Client: Which surface of the target, a retrotransposon protein from Cucumis melo var. makuwa, does this antibody Fv cover?

The target: MKLKGKMDETEPMTETNGTVTDRSKYKKLEMPMFLGENPESWVYRAEHFFEINNLPESEKVKVAVVSFGQDEVDWYRWSHNRKKVESWEDLKSRMFEFFQTRDKRV

The starting design: VH: EVQLVESGGGLVQPGGSLRLSCAASGYTFDLYYMHWVRQAPGKGLEWIGGILAYVNYQIFSPKFKGRFTISADTSKNTAYLQMNSLRAEDTAVYYCAREEGNTRFAYWGQGTLVTVSS VL: DIQMTQSPSSLSASVGDRVTITCRASSSVSYPFLHWYQQKPGKAPKLLIYSASNLQSGVPSRFSGSRSGTDFTLTISSLQPEDFATYYCQQISRSSRVYTFGQGTKVEIK

A model of the two together, with the target as the first chain:
């Protein structure tokens, strides 16, 4: 996951892949895909990823959305168009509201 | 109707550069992951990477990180694959494909041939 | 970074035969994201089966997919002349979002 664009570290120190010897400057946890299920579990792993990598607040929503499956990207755009997502905490709250089944059994 | 059309392939010398384009139509371009997949003559399919233009963020196969760059121009509904320092082993047909729900690639372009030869 | 082992590499069969092609992951698998594609010479791949067992719209029902553990199977119940092609499985790692194709199985007319 990584990526890119501009912020790709780039100079051949790339990878990504996960991590790496040649990119020995930092180890990174893999960021799991969010596929609409178990948002609390996924958010836990996402927040650990953000912490380990010292991800700035301005990047958290982007990294989360690029980890979404297509249906969840569709949801994100619908949600964002109705009211702009302003922060990770905002996105997290919306994800819990929409995807959490209220865990009636599981 | 969803259509994907690659262009920009051709003959290039080793060490050269080439930019491929994938022009998309028939859907909301920036909301779907667009991927590049290549196939060397007589060989199998190989995923290169993709982009979600809505957040302008790329993902790459570890093999291709740093060698190729993916970008998109939403005003033209077009994704690009920039290839630099090309080598003979980069000779292949290059496809773009749109990811659907369940991560599946349901729509593909026709492919564009890149030949790297002296 | 998951290796997919697709077998056989090629096979010869007659019209009407039942054909089975297998993909096996070498380690933990990002289930259920395994898909099957058909490719004819000079053409782009065509999606047949997604998420191991779901038939893509417009694909004939003689194609089916199944999973048993780390083994994924594409079955053609009664091979037709238009089914002579190369078939690829594709797996997506949920942990790293890496897309990996098997090496392909060429189905040839006997």
């Amino acid at each position: 996951m990584k990526l890119k664009g501009k912020m790709d570290e780039t100079e051949p120190m790339t990878e990504t892949n996960g991590t790496v010897t040649d990119r020995s400057k930092y180890k990174k946890l893999e960021m799991p895909m969010f596929l609409g299920e178990n948002p609390e579990s996924w958010v836990y792993r996402a927040e650990h990823f953000f912490e380990i990598n010292n991800l700035p607040e301005s990047e958290k929503v982007k990294v989360a959305v690029v980890s979404f499956g297509q249906d969840e990207v569709d949801w994100y755009r619908w949600s964002h168009n109705r009211k702009k997502v302003e922060s990770w905490e905002d996105l997290k709250s919306r994800m819990f509201e929409f995807f959490q089944t209220r865990d009636k059994r599981v | 109707e969803v259509q994907l059309v690659e262009s920009g392939g051709g003959l290039v010398q080793p060490g050269g550069s080439l930019r491929l384009s994938c022009a998309a139509s028939g859907y909301t371009f920036d909301l779907y992951y667009m991927h590049w997949v290549r196939q060397a003559p007589g060989k199998g399919l190989e995923w290169i990477g993709g982009i979600l233009a809505y957040v302008n963020y790329q993902i790459f196969s570890p093999k291709f990180k740093g060698r190729f760059t993916i970008s998109a121009d939403t005003s033209k509904n077009t994704a690009y694959l920039q290839m630099n320092s090309l080598r003979a082993e980069d000779t292949a047909v290059y496809y773009c494909a749109r990811e659907e729900g369940n991560t599946r690639f349901a729509y593909w372009g026709q492919g564009t041939l890149v030949t790297v030869s002296s | 970074d998951i290796q997919m082992t697709q077998s056989p590499s090629s096979l010869s069969a007659s019209v009407g035969d039942r054909v089975t092609i297998t993909c096996r992951a070498s380690s933990s698998v990002s289930y259920p994201f395994l898909h099957w594609y058909q490719q004819k010479p000079g053409k782009a791949p065509k999606l047949l089966i997604y998420s191991a067992s779901n038939l893509q719209s417009g694909v004939p029902s003689r194609f089916s997919g199944s999973r048993s553990g780390t083994d994924f199977t594409l079955t053609i119940s009664s091979l037709q002349p238009e089914d002579f092609a190369t078939y690829y499985c594709q797996q997506i790692s949920r942990s790293s979002r890496v897309y990996t194709f098997g090496q392909g199985t060429k189905v040839e007319i006997k």

Consultant: It covers a largely helical stretch from V65 to R77 and a loop from E30 to L35. Numbering is sequential along each chain, with H: for heavy, L: for light and no prefix for the target. All structures and outcomes are computed, with effects judged by comparing predicted interface scores.

Client: What about S to G at position L:95, where the serine grazes E30, M31 and P32?

Consultant: It is inferior by the score and has no reliable pose. Glycine may make CDR-L3 too flexible.

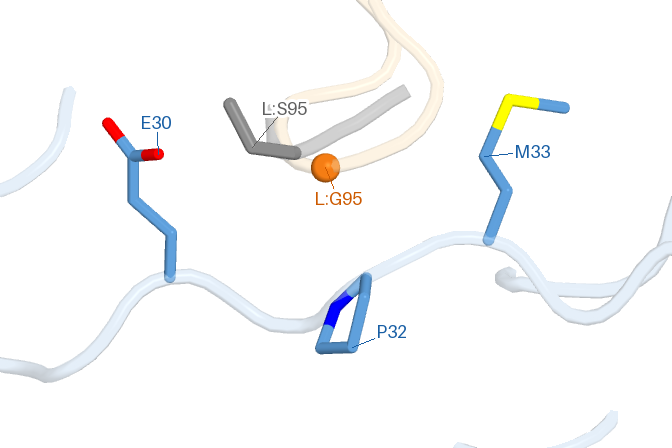
S to G at L:95 on the earlier pose near E30, P32 and M33, with the old side chain gray, the new orange and the target blue. Each close-up shows one of several predicted models, with close polar atoms joined by dashes; a bond that most other predictions lack is treated as absent in the text.

Client: And L to T at H:31, in CDR-H1? The leucine rests on R77, and its backbone hydrogen-bonds to Q70.

Consultant: This candidate outperforms the start in silico and becomes the running best. The pose shifts but those contacts persist, so they don't explain the gain.

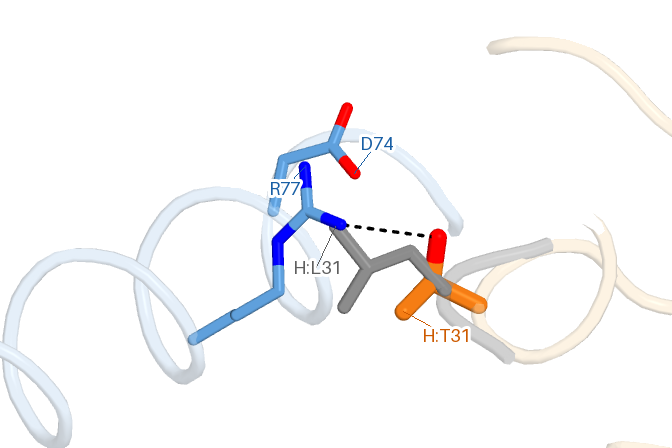
L to T at H:31, beside D74 and R77.

Client: H:E99, in CDR-H3, only brushes Q70. What does E to R do there?

Consultant: It gives a far poorer predicted binder, with no dependable pose. A longer, oppositely charged side chain may disturb the loop's base.

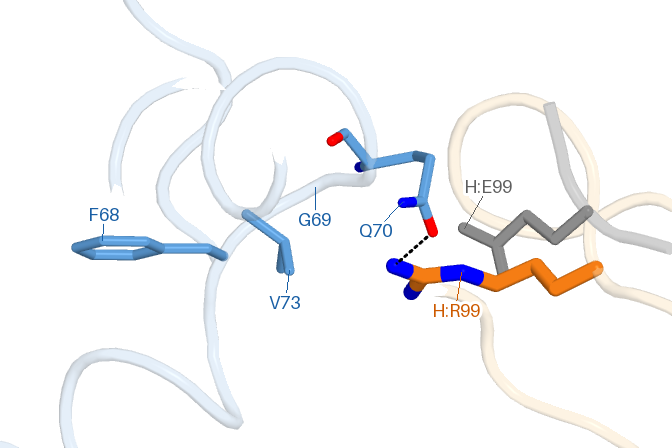
E to R at H:99, near F68, G69, Q70 and V73.

Client: How about R to L at L:94? The arginine lies against L35 and hydrogen-bonds to the M33 backbone.

Consultant: It underperforms in silico. The L35 contact and the backbone-to-backbone bond survive, and H:Y33 gains a bond to the F68 backbone in a shifted pose. A further bond to M33 disappears, probably because leucine's side chain has no donor.

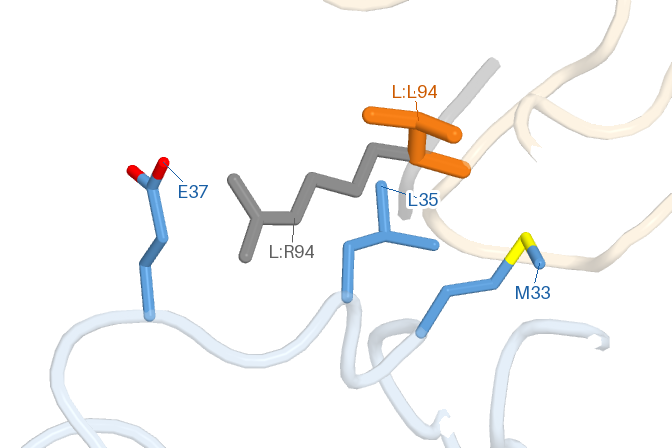
R to L at L:94, with M33, L35 and E37.

Client: And G to R at H:101, where the glycine skims Q70 and D71?

Consultant: That is superior by the score, and the new running best. The arginine packs against D71 and forms a salt bridge, the likely source of the gain. As the pose adjusts, H:Y33 and H:L52 settle on V66, and H:Y54 hydrogen-bonds to N81.

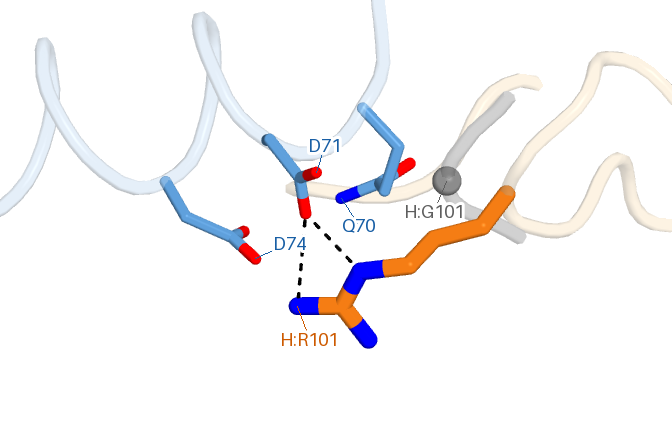
G to R at H:101, with Q70, D71 and D74.

Client: L:R97 leans on M33 and hydrogen-bonds to the backbones of V66 and F68. What about R to L?

Consultant: The candidate is far inferior by the score and lacks a credible pose. Leucine is hydrophobic enough for M33 but cannot donate to backbone carbonyls, which plausibly anchor this loop.

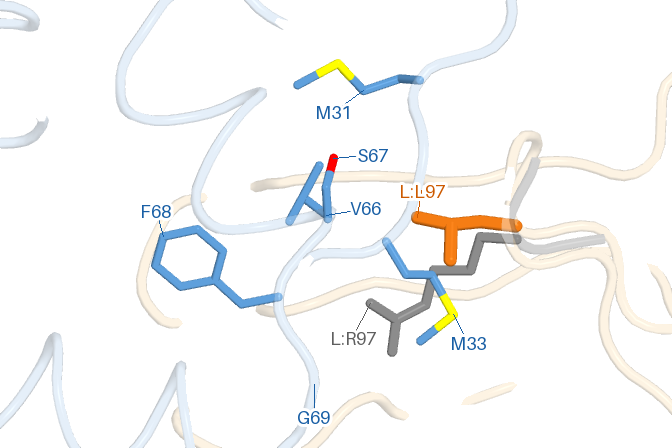
R to L at L:97 on the earlier pose, near M33, V66 and F68.

Client: Suppose we combine D to N at H:30, Y to R at H:54 and V to T at H:55. The aspartate grazes R77, the tyrosine lies on Y76 and R77 and bonds to N81, and the valine meets K62 and V65.

Consultant: Together they underperform badly in silico, leaving the pose uncertain. Losing an acid and adding a base near R77 may be unfavorable, but no single substitution can be blamed.

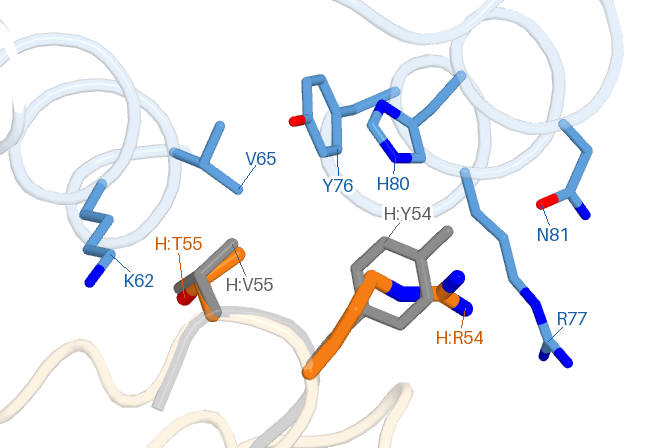
Y to R at H:54 and V to T at H:55 on the earlier pose, near K62, V65, Y76 and R77.

Client: What of Y to V at H:32, whose ring rests on Q70?

Consultant: The score is about level, so the running best stands. Valine hardly reaches Q70, L:F33 picks up M33, and H:Y54 loses its N81 bond. The ring seems dispensable.

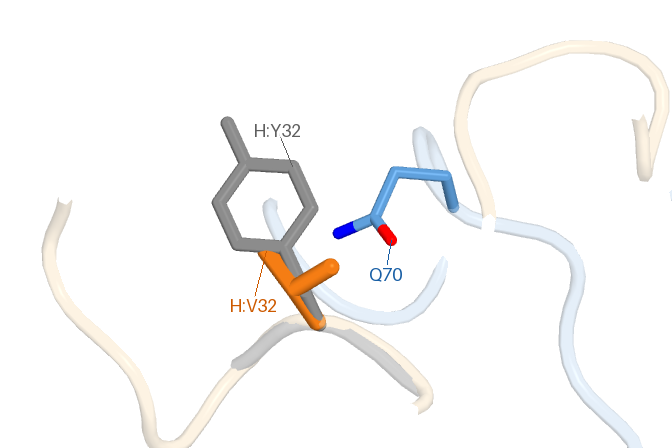
Y to V at H:32, beside Q70.

Client: And R to T at H:101, currently salt-bridged to D71?

Consultant: That makes a poorer predicted binder. The pose moves and threonine only brushes Q70 and D71, supporting the idea that this position needs reach and positive charge.

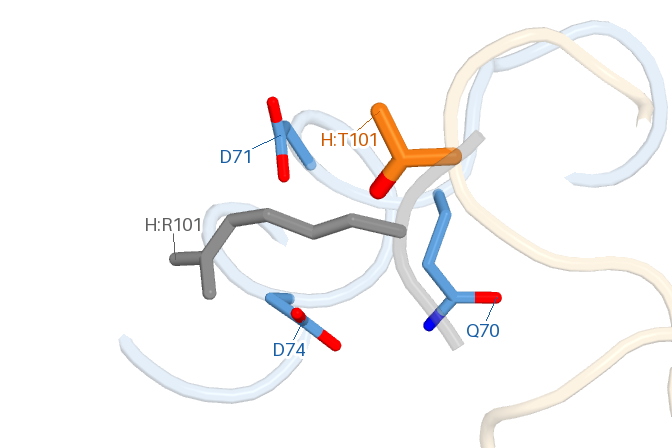
R to T at H:101, with Q70, D71 and D74.

Client: H:Y33 sits against V66 and hydrogen-bonds to its backbone. How does Y to D fare?

Consultant: It is much inferior by the score, with no trustworthy pose. Aspartate is probably too short, and its charge suits neither a valine nor a backbone carbonyl.

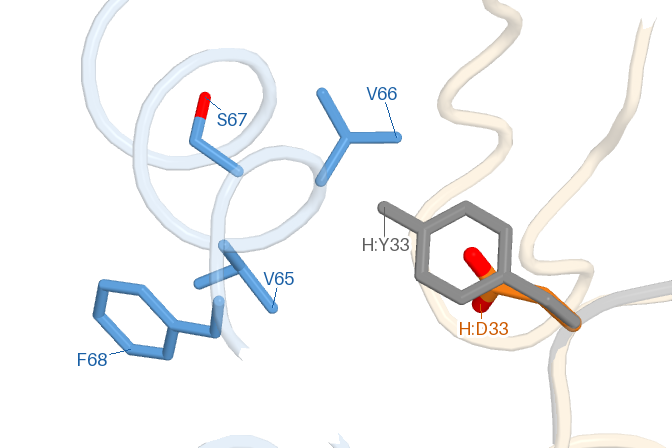
Y to D at H:33 on the earlier pose, near V65, V66 and F68.

Client: Take D to E at H:30, S to Y at L:95 and Y to I at L:99. The aspartate barely reaches R77, the serine now hydrogen-bonds to E30, and the tyrosine has no steady target contact.

Consultant: This candidate is a better predicted binder, and all three substitutions carry forward. H:E30 makes a salt bridge to R77, L:Y95 covers E30 and P32, and L:I99 has no lasting contact. In the shifted pose H:T31 meets V73 but loses its Q70 bond, H:T103 meets M33, and H:Y33 and H:L52 stop packing against V66. The longer acid and the ring may both help, though the credit can't be divided.

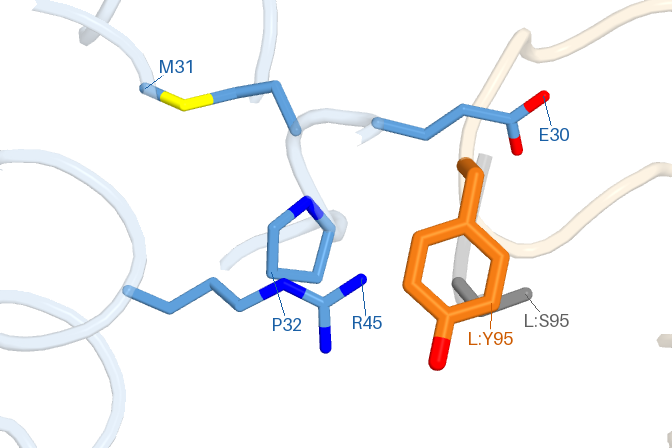
S to Y at L:95, with E30, M31, P32 and R45.

Client: What about Y to Q at H:32, R to Y at H:101 and R to W at L:97? The old residues engage Q70, D71, and M33 plus the V66 and F68 backbones, respectively.

Consultant: The combination underperforms severely in silico and finds no convincing pose. Replacing either arginine alone hurt earlier, so their loss is a likely cause.

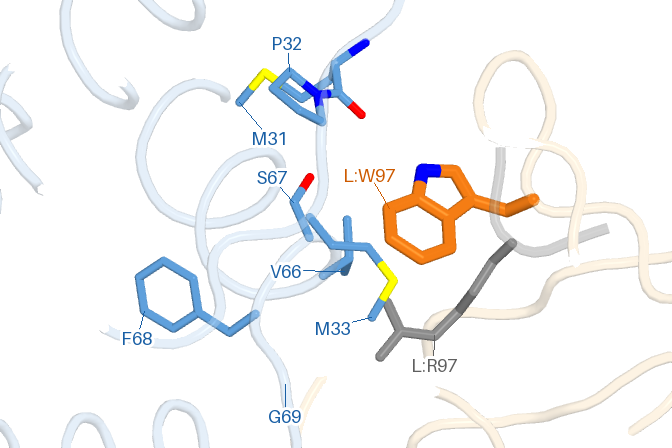
R to W at L:97 on the earlier pose, near M33, V66 and F68.

Client: And Y to R at L:95, where the ring covers E30 and P32?

Consultant: A much poorer predicted binder results. Arginine keeps E30 but leaves P32, and H:T103 loses M33 as the pose shifts. A ring against proline seems worth more than a positive charge near E30.

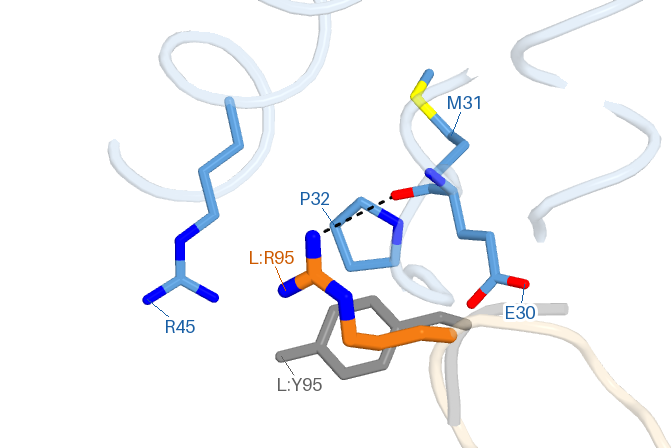
Y to R at L:95, with E30, P32 and R45.

Client: H:Y54, in CDR-H2, lies on Y76 and R77. What does Y to L do?

Consultant: By the score it is far inferior. Leucine still touches both, and the shifted pose adds heavy-chain contacts with Q70, V66 and V65, but L:R97 loses its F68 bond. That loss may matter, or a flat ring may suit Y76 and R77 better.

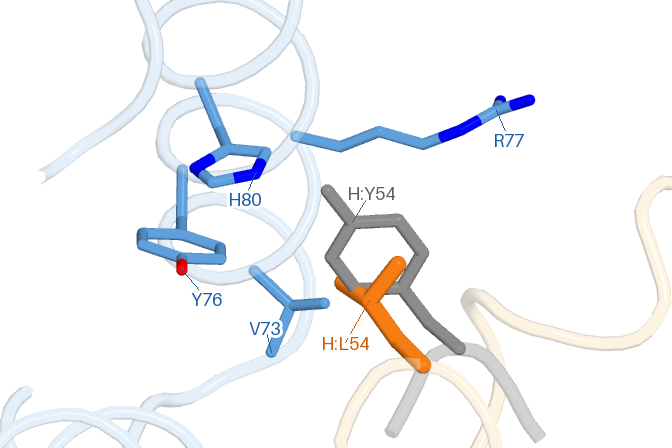
Y to L at H:54, with V73, Y76, R77 and H80.

Client: How does R to L at L:97 fare in this running best, where the arginine still holds M33 and the V66 and F68 backbones?

Consultant: It again underperforms heavily in silico, without a reliable pose. The newer contacts apparently cannot replace those hydrogen bonds.

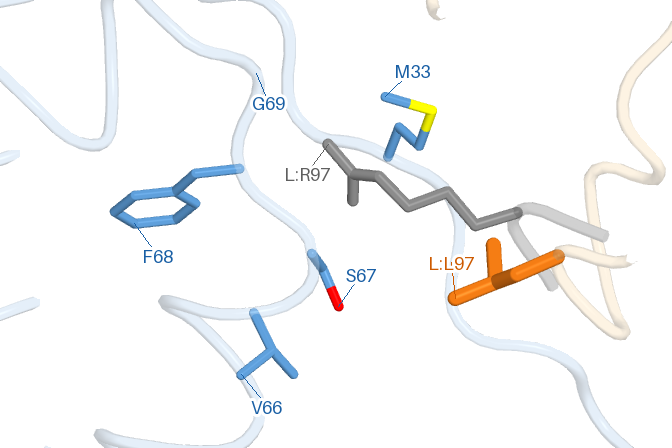
R to L at L:97 on the earlier pose, near M33, V66, S67 and F68.

Client: Consider Y to S at H:32, Y to R at H:33 and V to Q at H:55. The first touches Q70, the second bonds to the V66 backbone, and the third bonds through its own backbone to K62.

Consultant: This is a far poorer predicted binder, with an unresolved pose. Losing H:Y33 is a plausible cause given the aspartate result, but it isn't isolated here.

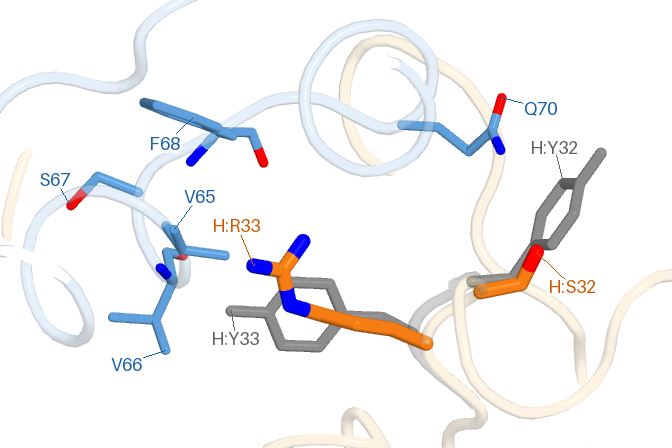
Y to S at H:32 and Y to R at H:33 on the earlier pose, near V66, F68 and Q70.

Client: And Y to W at L:95, again replacing the ring on E30 and P32?

Consultant: It proves greatly inferior by the score. Tryptophan moves to M31 and F49, the pose shifts, and L:F33 gains M33. The larger ring probably doesn't fit tyrosine's place.

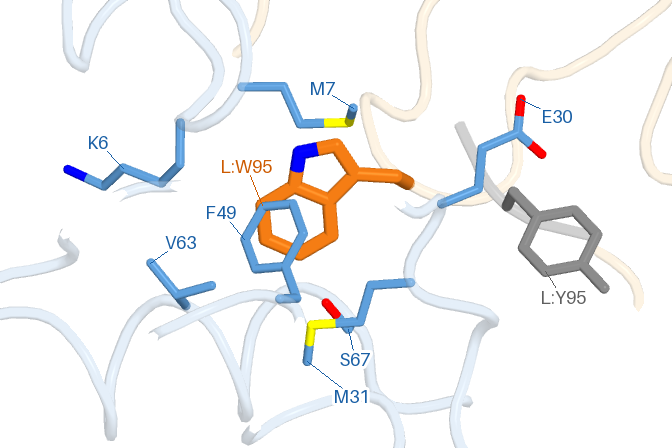
Y to W at L:95, with E30, M31 and F49.

Client: Which design comes out best overall?

Consultant: The one carrying H:E30, H:T31, H:R101, L:Y95 and L:I99. It is a far better predicted binder than the start, with a moderately confident interface.

Its sequence: VH: EVQLVESGGGLVQPGGSLRLSCAASGYTFETYYMHWVRQAPGKGLEWIGGILAYVNYQIFSPKFKGRFTISADTSKNTAYLQMNSLRAEDTAVYYCAREERNTRFAYWGQGTLVTVSS VL: DIQMTQSPSSLSASVGDRVTITCRASSSVSYPFLHWYQQKPGKAPKLLIYSASNLQSGVPSRFSGSRSGTDFTLTISSLQPEDFATYYCQQISRYSRVITFGQGTKVEIK

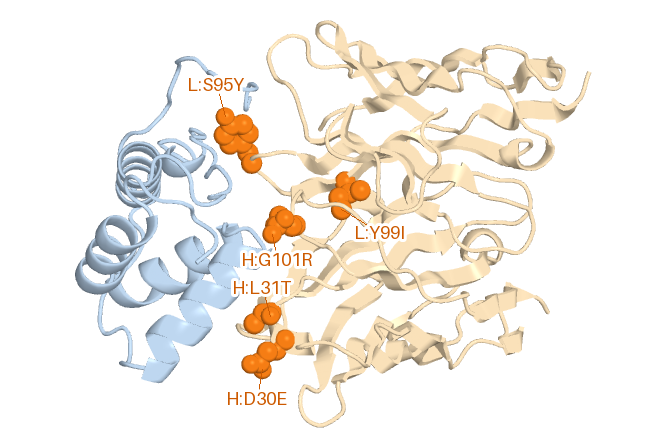
The final complex, with the target pale blue, the binder pale orange and the changed side chains as orange spheres.

Client: So what does this target want from a binder?

Consultant: The predictions favor arginine at L:97 and tyrosine at H:33 to bond with the backbone around V66 and F68, and arginine at L:94 to bond with M33. They favor long, complementary charges: arginine at H:101 for D71 and, less certainly, glutamate at H:30 for R77. Tyrosine suits H:54, on Y76 and R77, and L:95, on E30 and P32. Threonine is preferred to leucine at H:31, while H:32 tolerates valine. Avoid leucine in place of L:R94, L:R97 or H:Y54, aspartate at H:33, arginine at H:99, and glycine, arginine or tryptophan at L:95.